Editing a nanobody against a helical site on a DUF1922 protein

A helical surface that mixes aromatic and aliphatic side chains with glutamates and lysines poses a chemical problem: a binder must cover the nonpolar groups while leaving the charges access to water or a partner. The target here is a DUF1922 domain-containing protein from Methanomicrobiaceae, and the binder is a 116-residue nanobody. All structures and outcomes below are model predictions, not experimental results.

Target sequence: MYLILKCPGCSTFTYVDKYSPQRLCPQCGEIIDVAGATIYLEVSDYRLAESIIAELKKYLTAQKRKDLTEEEREQIRKEYAEWMKQTLLNPEKSNDSKKMTKIIES

Starting nanobody: EVQLVESGGGLVQPGRSLTLSCAASGFTYIILFMGWYRQAPGKQRELVAAIFVDGTGYADSVKGRFTISRDNAKNSIYLQMNSLRPEDTALYYCAAGTIGRDGYYWGQGTQVTVSS

This is the structural model for those sequences.
């Protein structure tokens, strides 16, 4: 599991392994205190984390902004949660296919 | 104003293929989620395939037969439907999730009918 966040030291978007005992920023090398960080998303695939970060940077550049609002962060979390609920799209966790079908039906 | 326009539906024989397209236009914000849903008469709407950014997934009933893809330059998604079966008959909807607004945008739907 990977956490998408902004490094408190250099303000870059990055991701860290949730279960790693040490979480280093790949840009500036500082240790990231996850307990005090704003977590944008938790995802199971680092490639998805990289792609999300790229899209967030593209969006912010187009909007001439440095960060999302809290409302925008919450909307991204809602979109991801809905994707997870409404789809059989978590292949690493697809043991709940009956549950996923019920979510789609609601 | 975001608009979703589906195309590519039709009547086909079992075992044949169709490609559905969904074009998103008029957006001023990022679209992270896009998906295909379907609804057969008398049935509840069900998710068929979706993309969250570039992560893909499928309902068990279509896995191996359907492929979703995205063209970010055109803000479009596609559903390649192979080995079509009568139970794939439904109205197919495109949906998109958006930053800054609650809920999904929905297209009007495109009909897929698989019959002899």

Numbering is sequential along each chain and follows no antibody scheme. Each round edits the best binder so far, called the reference.

In round 1, with I99L in CDR3, the binder is predicted to hold the target more firmly. Isoleucine lies against target E72 and I76, whereas leucine meets target Y59 and I76, plausibly a better nonpolar match. The pose shifts, adding contacts with target E55, K58 and E79, and the edit is kept.

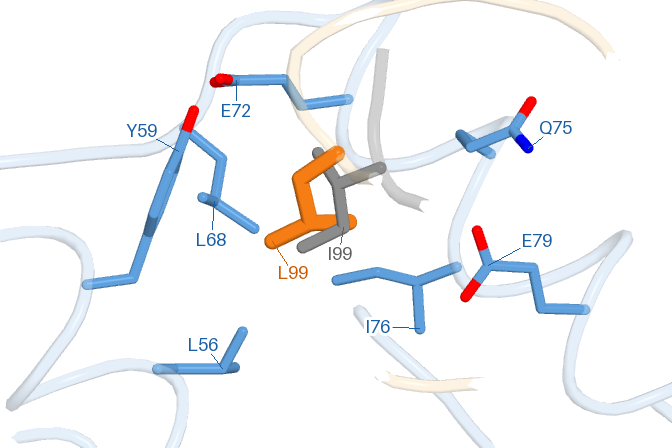
I99L near target Y59, E72 and I76, with the old side chain gray, the new one orange and target residues blue. In every panel, a dashed line is a polar contact in that particular model; the description keeps to bonds found in a majority of the models.

In round 2, F52Y in CDR2 is computed to be strongly unfavorable. The phenylalanine sits among target L41, I52, E79, Y80 and W83, and the variant has no reliable pose. The added hydroxyl may be hard to accommodate in this largely nonpolar cluster.

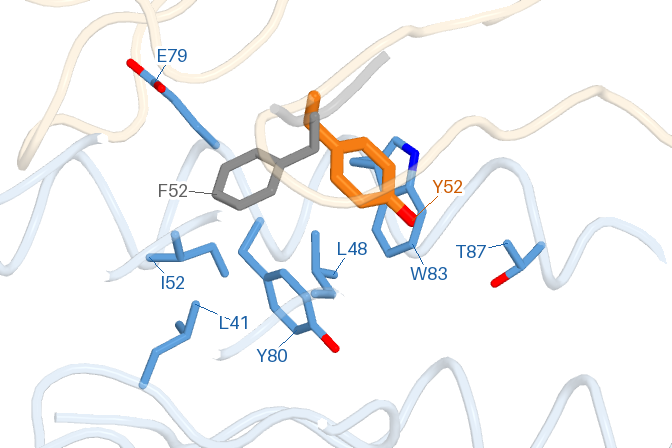
F52Y laid onto the earlier pose, with target I52, Y80 and W83.

In round 3, the binder with G57A in CDR2 is a far weaker predicted hit than the reference. The glycine only grazes target W83, Q86 and T87, yet the alanine variant cannot be placed with confidence. These light contacts do not explain the loss.

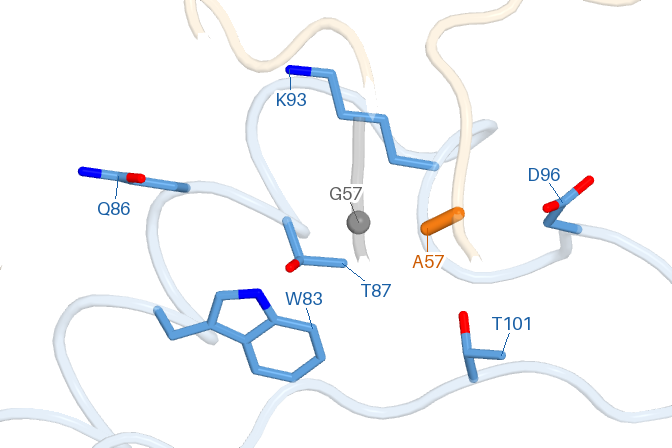
G57A with target W83, Q86 and T87.

Round 4 combines Y29R, L99K and Y104F, a set predicted to be strongly affinity-reducing. In the reference, binder Y29 and L99 both touch target Y59, and binder Y104 rests on target E79. No dependable pose remains. Placing charges at two packing positions is a possible cause, but no edit is isolated.

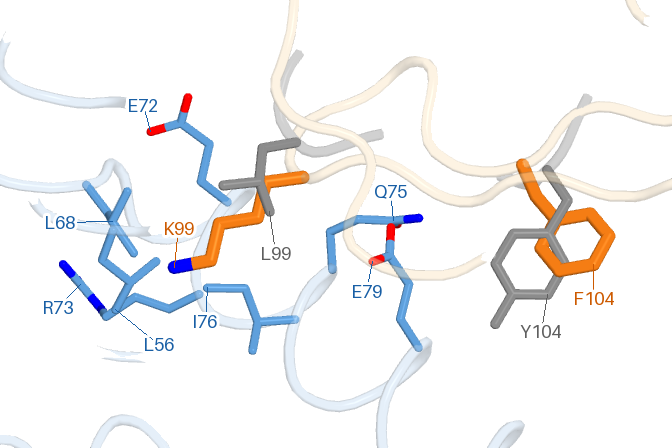
L99K and Y104F laid onto the earlier pose, with target E72, I76 and E79.

Introducing L32I and F52L in round 5 sharply lowers predicted affinity. Binder L32 contacts target E55 and I76, while binder F52 sits beside target Y80 and W83. The variant's placement is uncertain. Both edits preserve hydrophobicity, which suggests that shape matters at one or both positions.

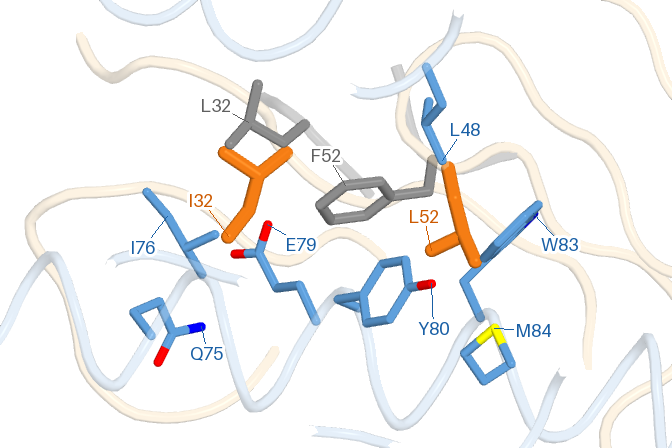
F52L and L32I laid onto the earlier pose, with target I76, Y80 and W83.

The L99D variant of round 6 is expected to lose much of its affinity. Leucine's packing against target Y59 and I76 gives way to no clear binding mode. A carboxylate probably suits neither that nonpolar patch nor the nearby target E72 and E79.

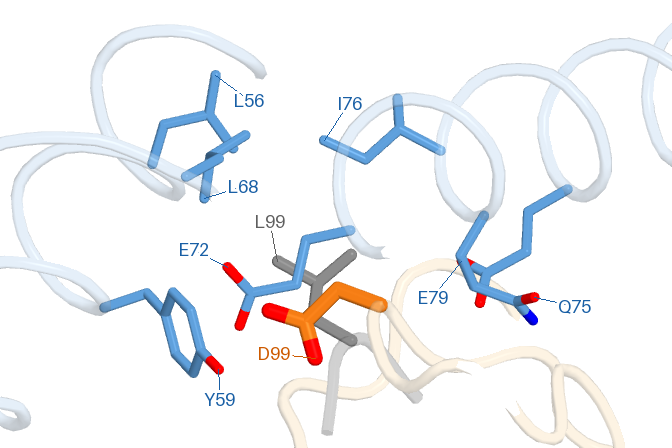
L99D laid onto the earlier pose, with target Y59, E72, I76 and E79.

With Y29D and L99R in round 7, the modelled binder holds the target far less firmly. Both original residues lean on target Y59, and the variant finds no convincing pose. As in round 4, a positive residue 99 does not rescue the combination despite the acidic surroundings, although the edit at 29 may share the blame.

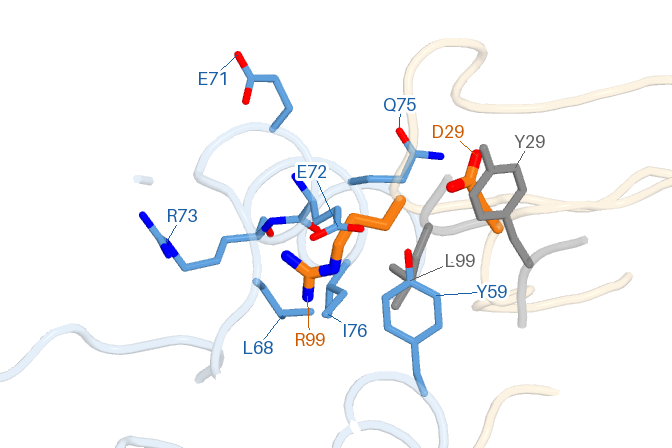
L99R and Y29D laid onto the earlier pose, with target Y59, E72 and I76.

In round 8, A59F in CDR2 is predicted to be unfavorable. The alanine makes a backbone hydrogen bond to target Q86, whereas phenylalanine finds no lasting contact. The pose shifts, and new CDR3 hydrogen bonds to target Q75 and E79 apparently fail to offset the losses, which include CDR1 packing against target E55 and E79.

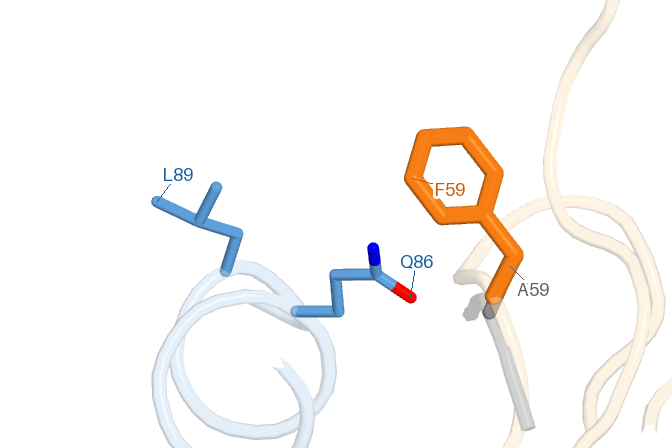
A59F with target Q86 and L89.

In round 9, the binder with F52M, D54F and G100S is a far weaker computed hit. The edits remove the ring at 52, the aspartate that hydrogen-bonds to target S51, and a glycine that brushes target Y59. No trustworthy pose results, and the three effects cannot be separated.

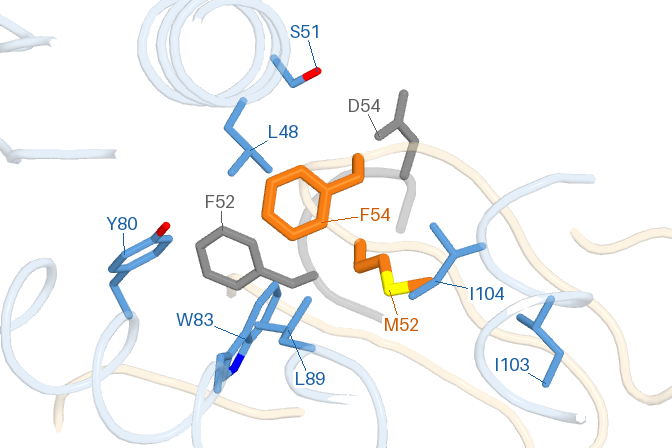
F52M and D54F with target L48, S51, Y80 and W83.

Round 10 makes G55E in CDR2, which the prediction classes as affinity-enhancing. Glycine offers a backbone hydrogen bond to target W83, while glutamate lays its side chain against target L48 and W83. That packing may outweigh the like charge of nearby target D45. The pose shifts, bringing binder A50 onto target W83 and taking binder Y29 off target Y59. G55E joins I99L in the reference.

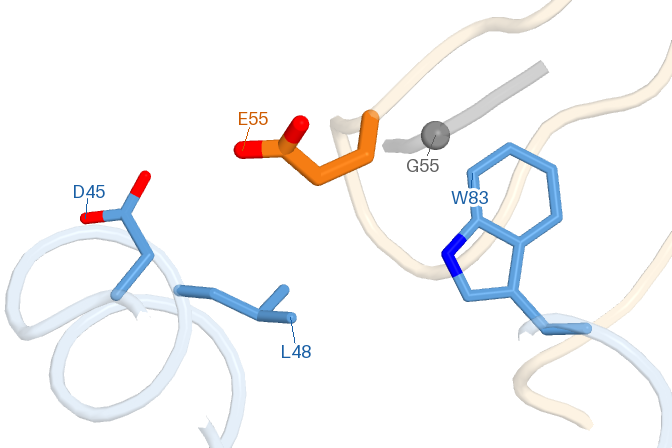
G55E with target D45, L48 and W83.

Introducing F52V and T56K in round 11 greatly lowers modelled affinity. Binder F52 contacts target L48, I52, E79, Y80 and W83, whereas binder T56 only skims that tryptophan. The variant cannot be positioned reliably. Losing the ring is the likelier cause, though the lysine is not tested alone.

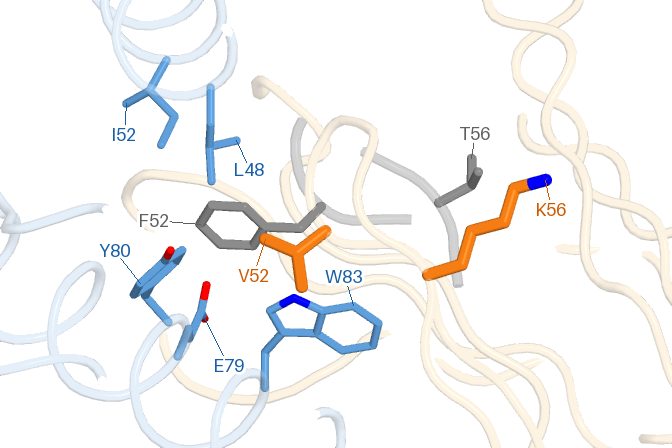
F52V and T56K with target I52, Y80 and W83.

The A59N and L99Y variant of round 12 is expected to keep roughly the affinity of the reference. Binder L99 by now rests on target E82, and after another shift the tyrosine rests on target K78. The asparagine just reaches target N90, where alanine has no stable partner. One contact seems to be traded for a similar one, and neither edit is kept.

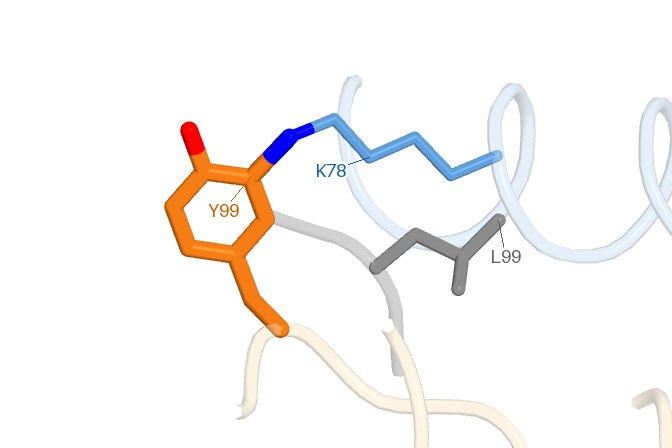
L99Y with target K78, the old binder laid onto the new pose.

With G57N and G97K in round 13, the binder is predicted to hold the target more firmly. The glycines scarcely reach target W83 and E79, respectively, and the new side chains pack against those same residues. Lysine may also complement the glutamate's charge. As the pose shifts, binder E55 hydrogen-bonds to target W83, while CDR1 loses backbone hydrogen bonds to target E79. Both edits are carried forward, with the credit unresolved.

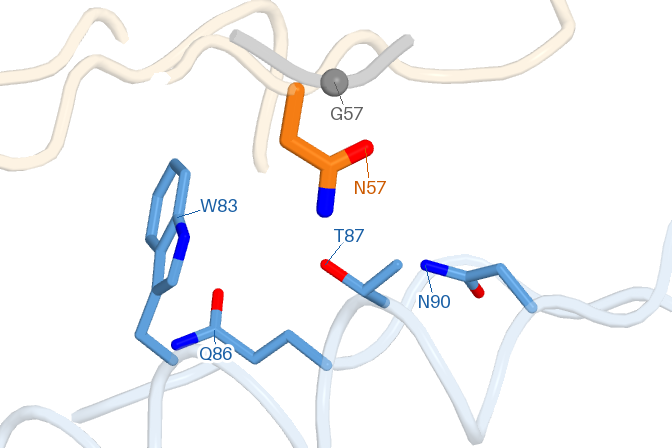
G57N with target W83, Q86, T87 and N90.

In round 14, A50L with D54L is computed to be highly unfavorable. Binder A50 lies against target W83 and binder D54 hydrogen-bonds to target S51, but the variant has no well-defined pose. Crowding at the tryptophan, loss of the polar contact, or both could be responsible.

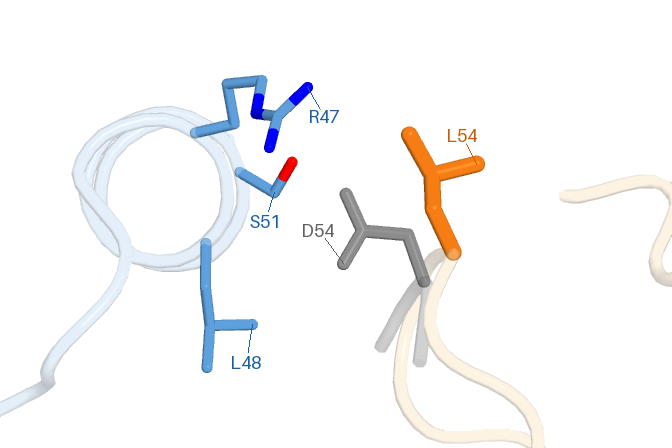
D54L laid onto the earlier pose, with target R47, L48 and S51.

In round 15, the binder with I30M, T98V and G100N is a stronger predicted hit than the reference. The longer methionine keeps isoleucine's contacts with target E55, L56 and Y59 and also reaches I76. Binder positions 98 and 100 retain backbone hydrogen bonds to target Q75, although binder R101 loses its own. The asparagine adds hydrogen bonds to target Y59 and E72. The extra packing and polar contacts may both contribute, and all three edits are kept.

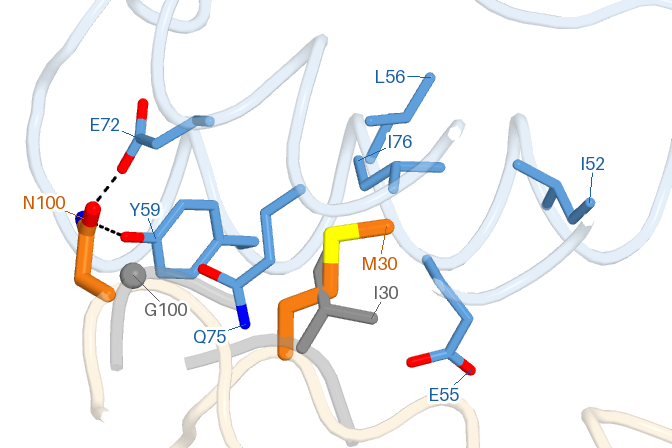
I30M and G100N with target Y59, E72 and I76, the old binder laid onto the new pose.

Round 16 pairs T56Y with K97F, and the prediction is affinity-reducing. Tyrosine, like threonine, hardly meets target W83. Lysine contacts target E79 and L88, whereas phenylalanine contacts target Q75 and E79 without offering a positive charge. The pose shifts, parting binder M30 from target I76 and binder F33 from target L88 and L89, which may outweigh packing gained elsewhere.

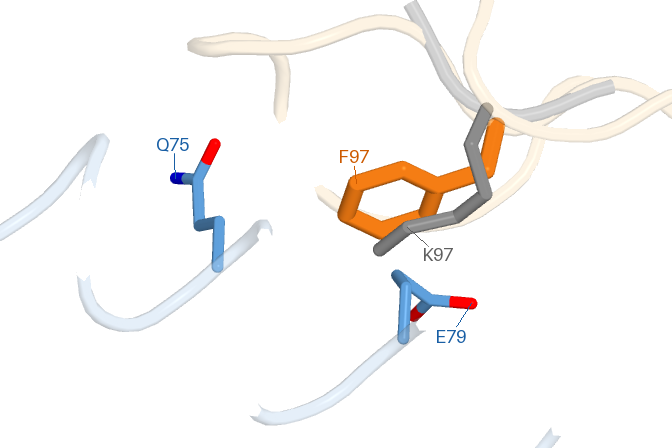
K97F with target Q75 and E79, the old binder laid onto the new pose.

The best design is the reference from round 15, carrying I30M, G55E, G57N, G97K, T98V, I99L and G100N. It is predicted to bind far better than the start, and its interface is modelled with confidence.

Final nanobody: EVQLVESGGGLVQPGRSLTLSCAASGFTYMILFMGWYRQAPGKQRELVAAIFVDETNYADSVKGRFTISRDNAKNSIYLQMNSLRPEDTALYYCAAKVLNRDGYYWGQGTQVTVSS

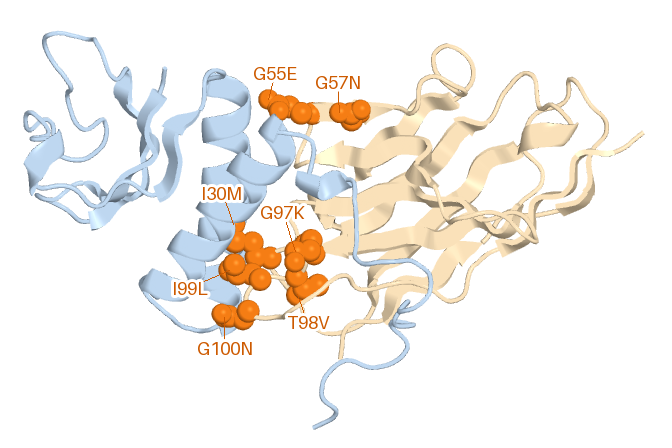
The whole final complex, with the target pale blue, the binder pale orange and side chains that differ from the start as orange spheres.

The predictions favor a binder that covers two patches. Around target W83, they favor phenylalanine at binder position 52, supported by binder F33, a small A50, and polar side chains that also pack, E55 and N57. Around target Y59, E72 and I76, they favor leucine at binder position 99 and, as a group, a flexible nonpolar M30, a backbone-bonded V98 and a hydrogen-bonding N100. Binder K97 meets target E79 between the patches. Tested singly, tyrosine at 52, alanine at 57, phenylalanine at 59 and aspartate at 99 are disfavored. With less certainty, because the edits come in combinations, the predictions also argue against nonaromatic residues at 52, hydrophobic replacements for binder D54, charges at 29 and positive charges at 99.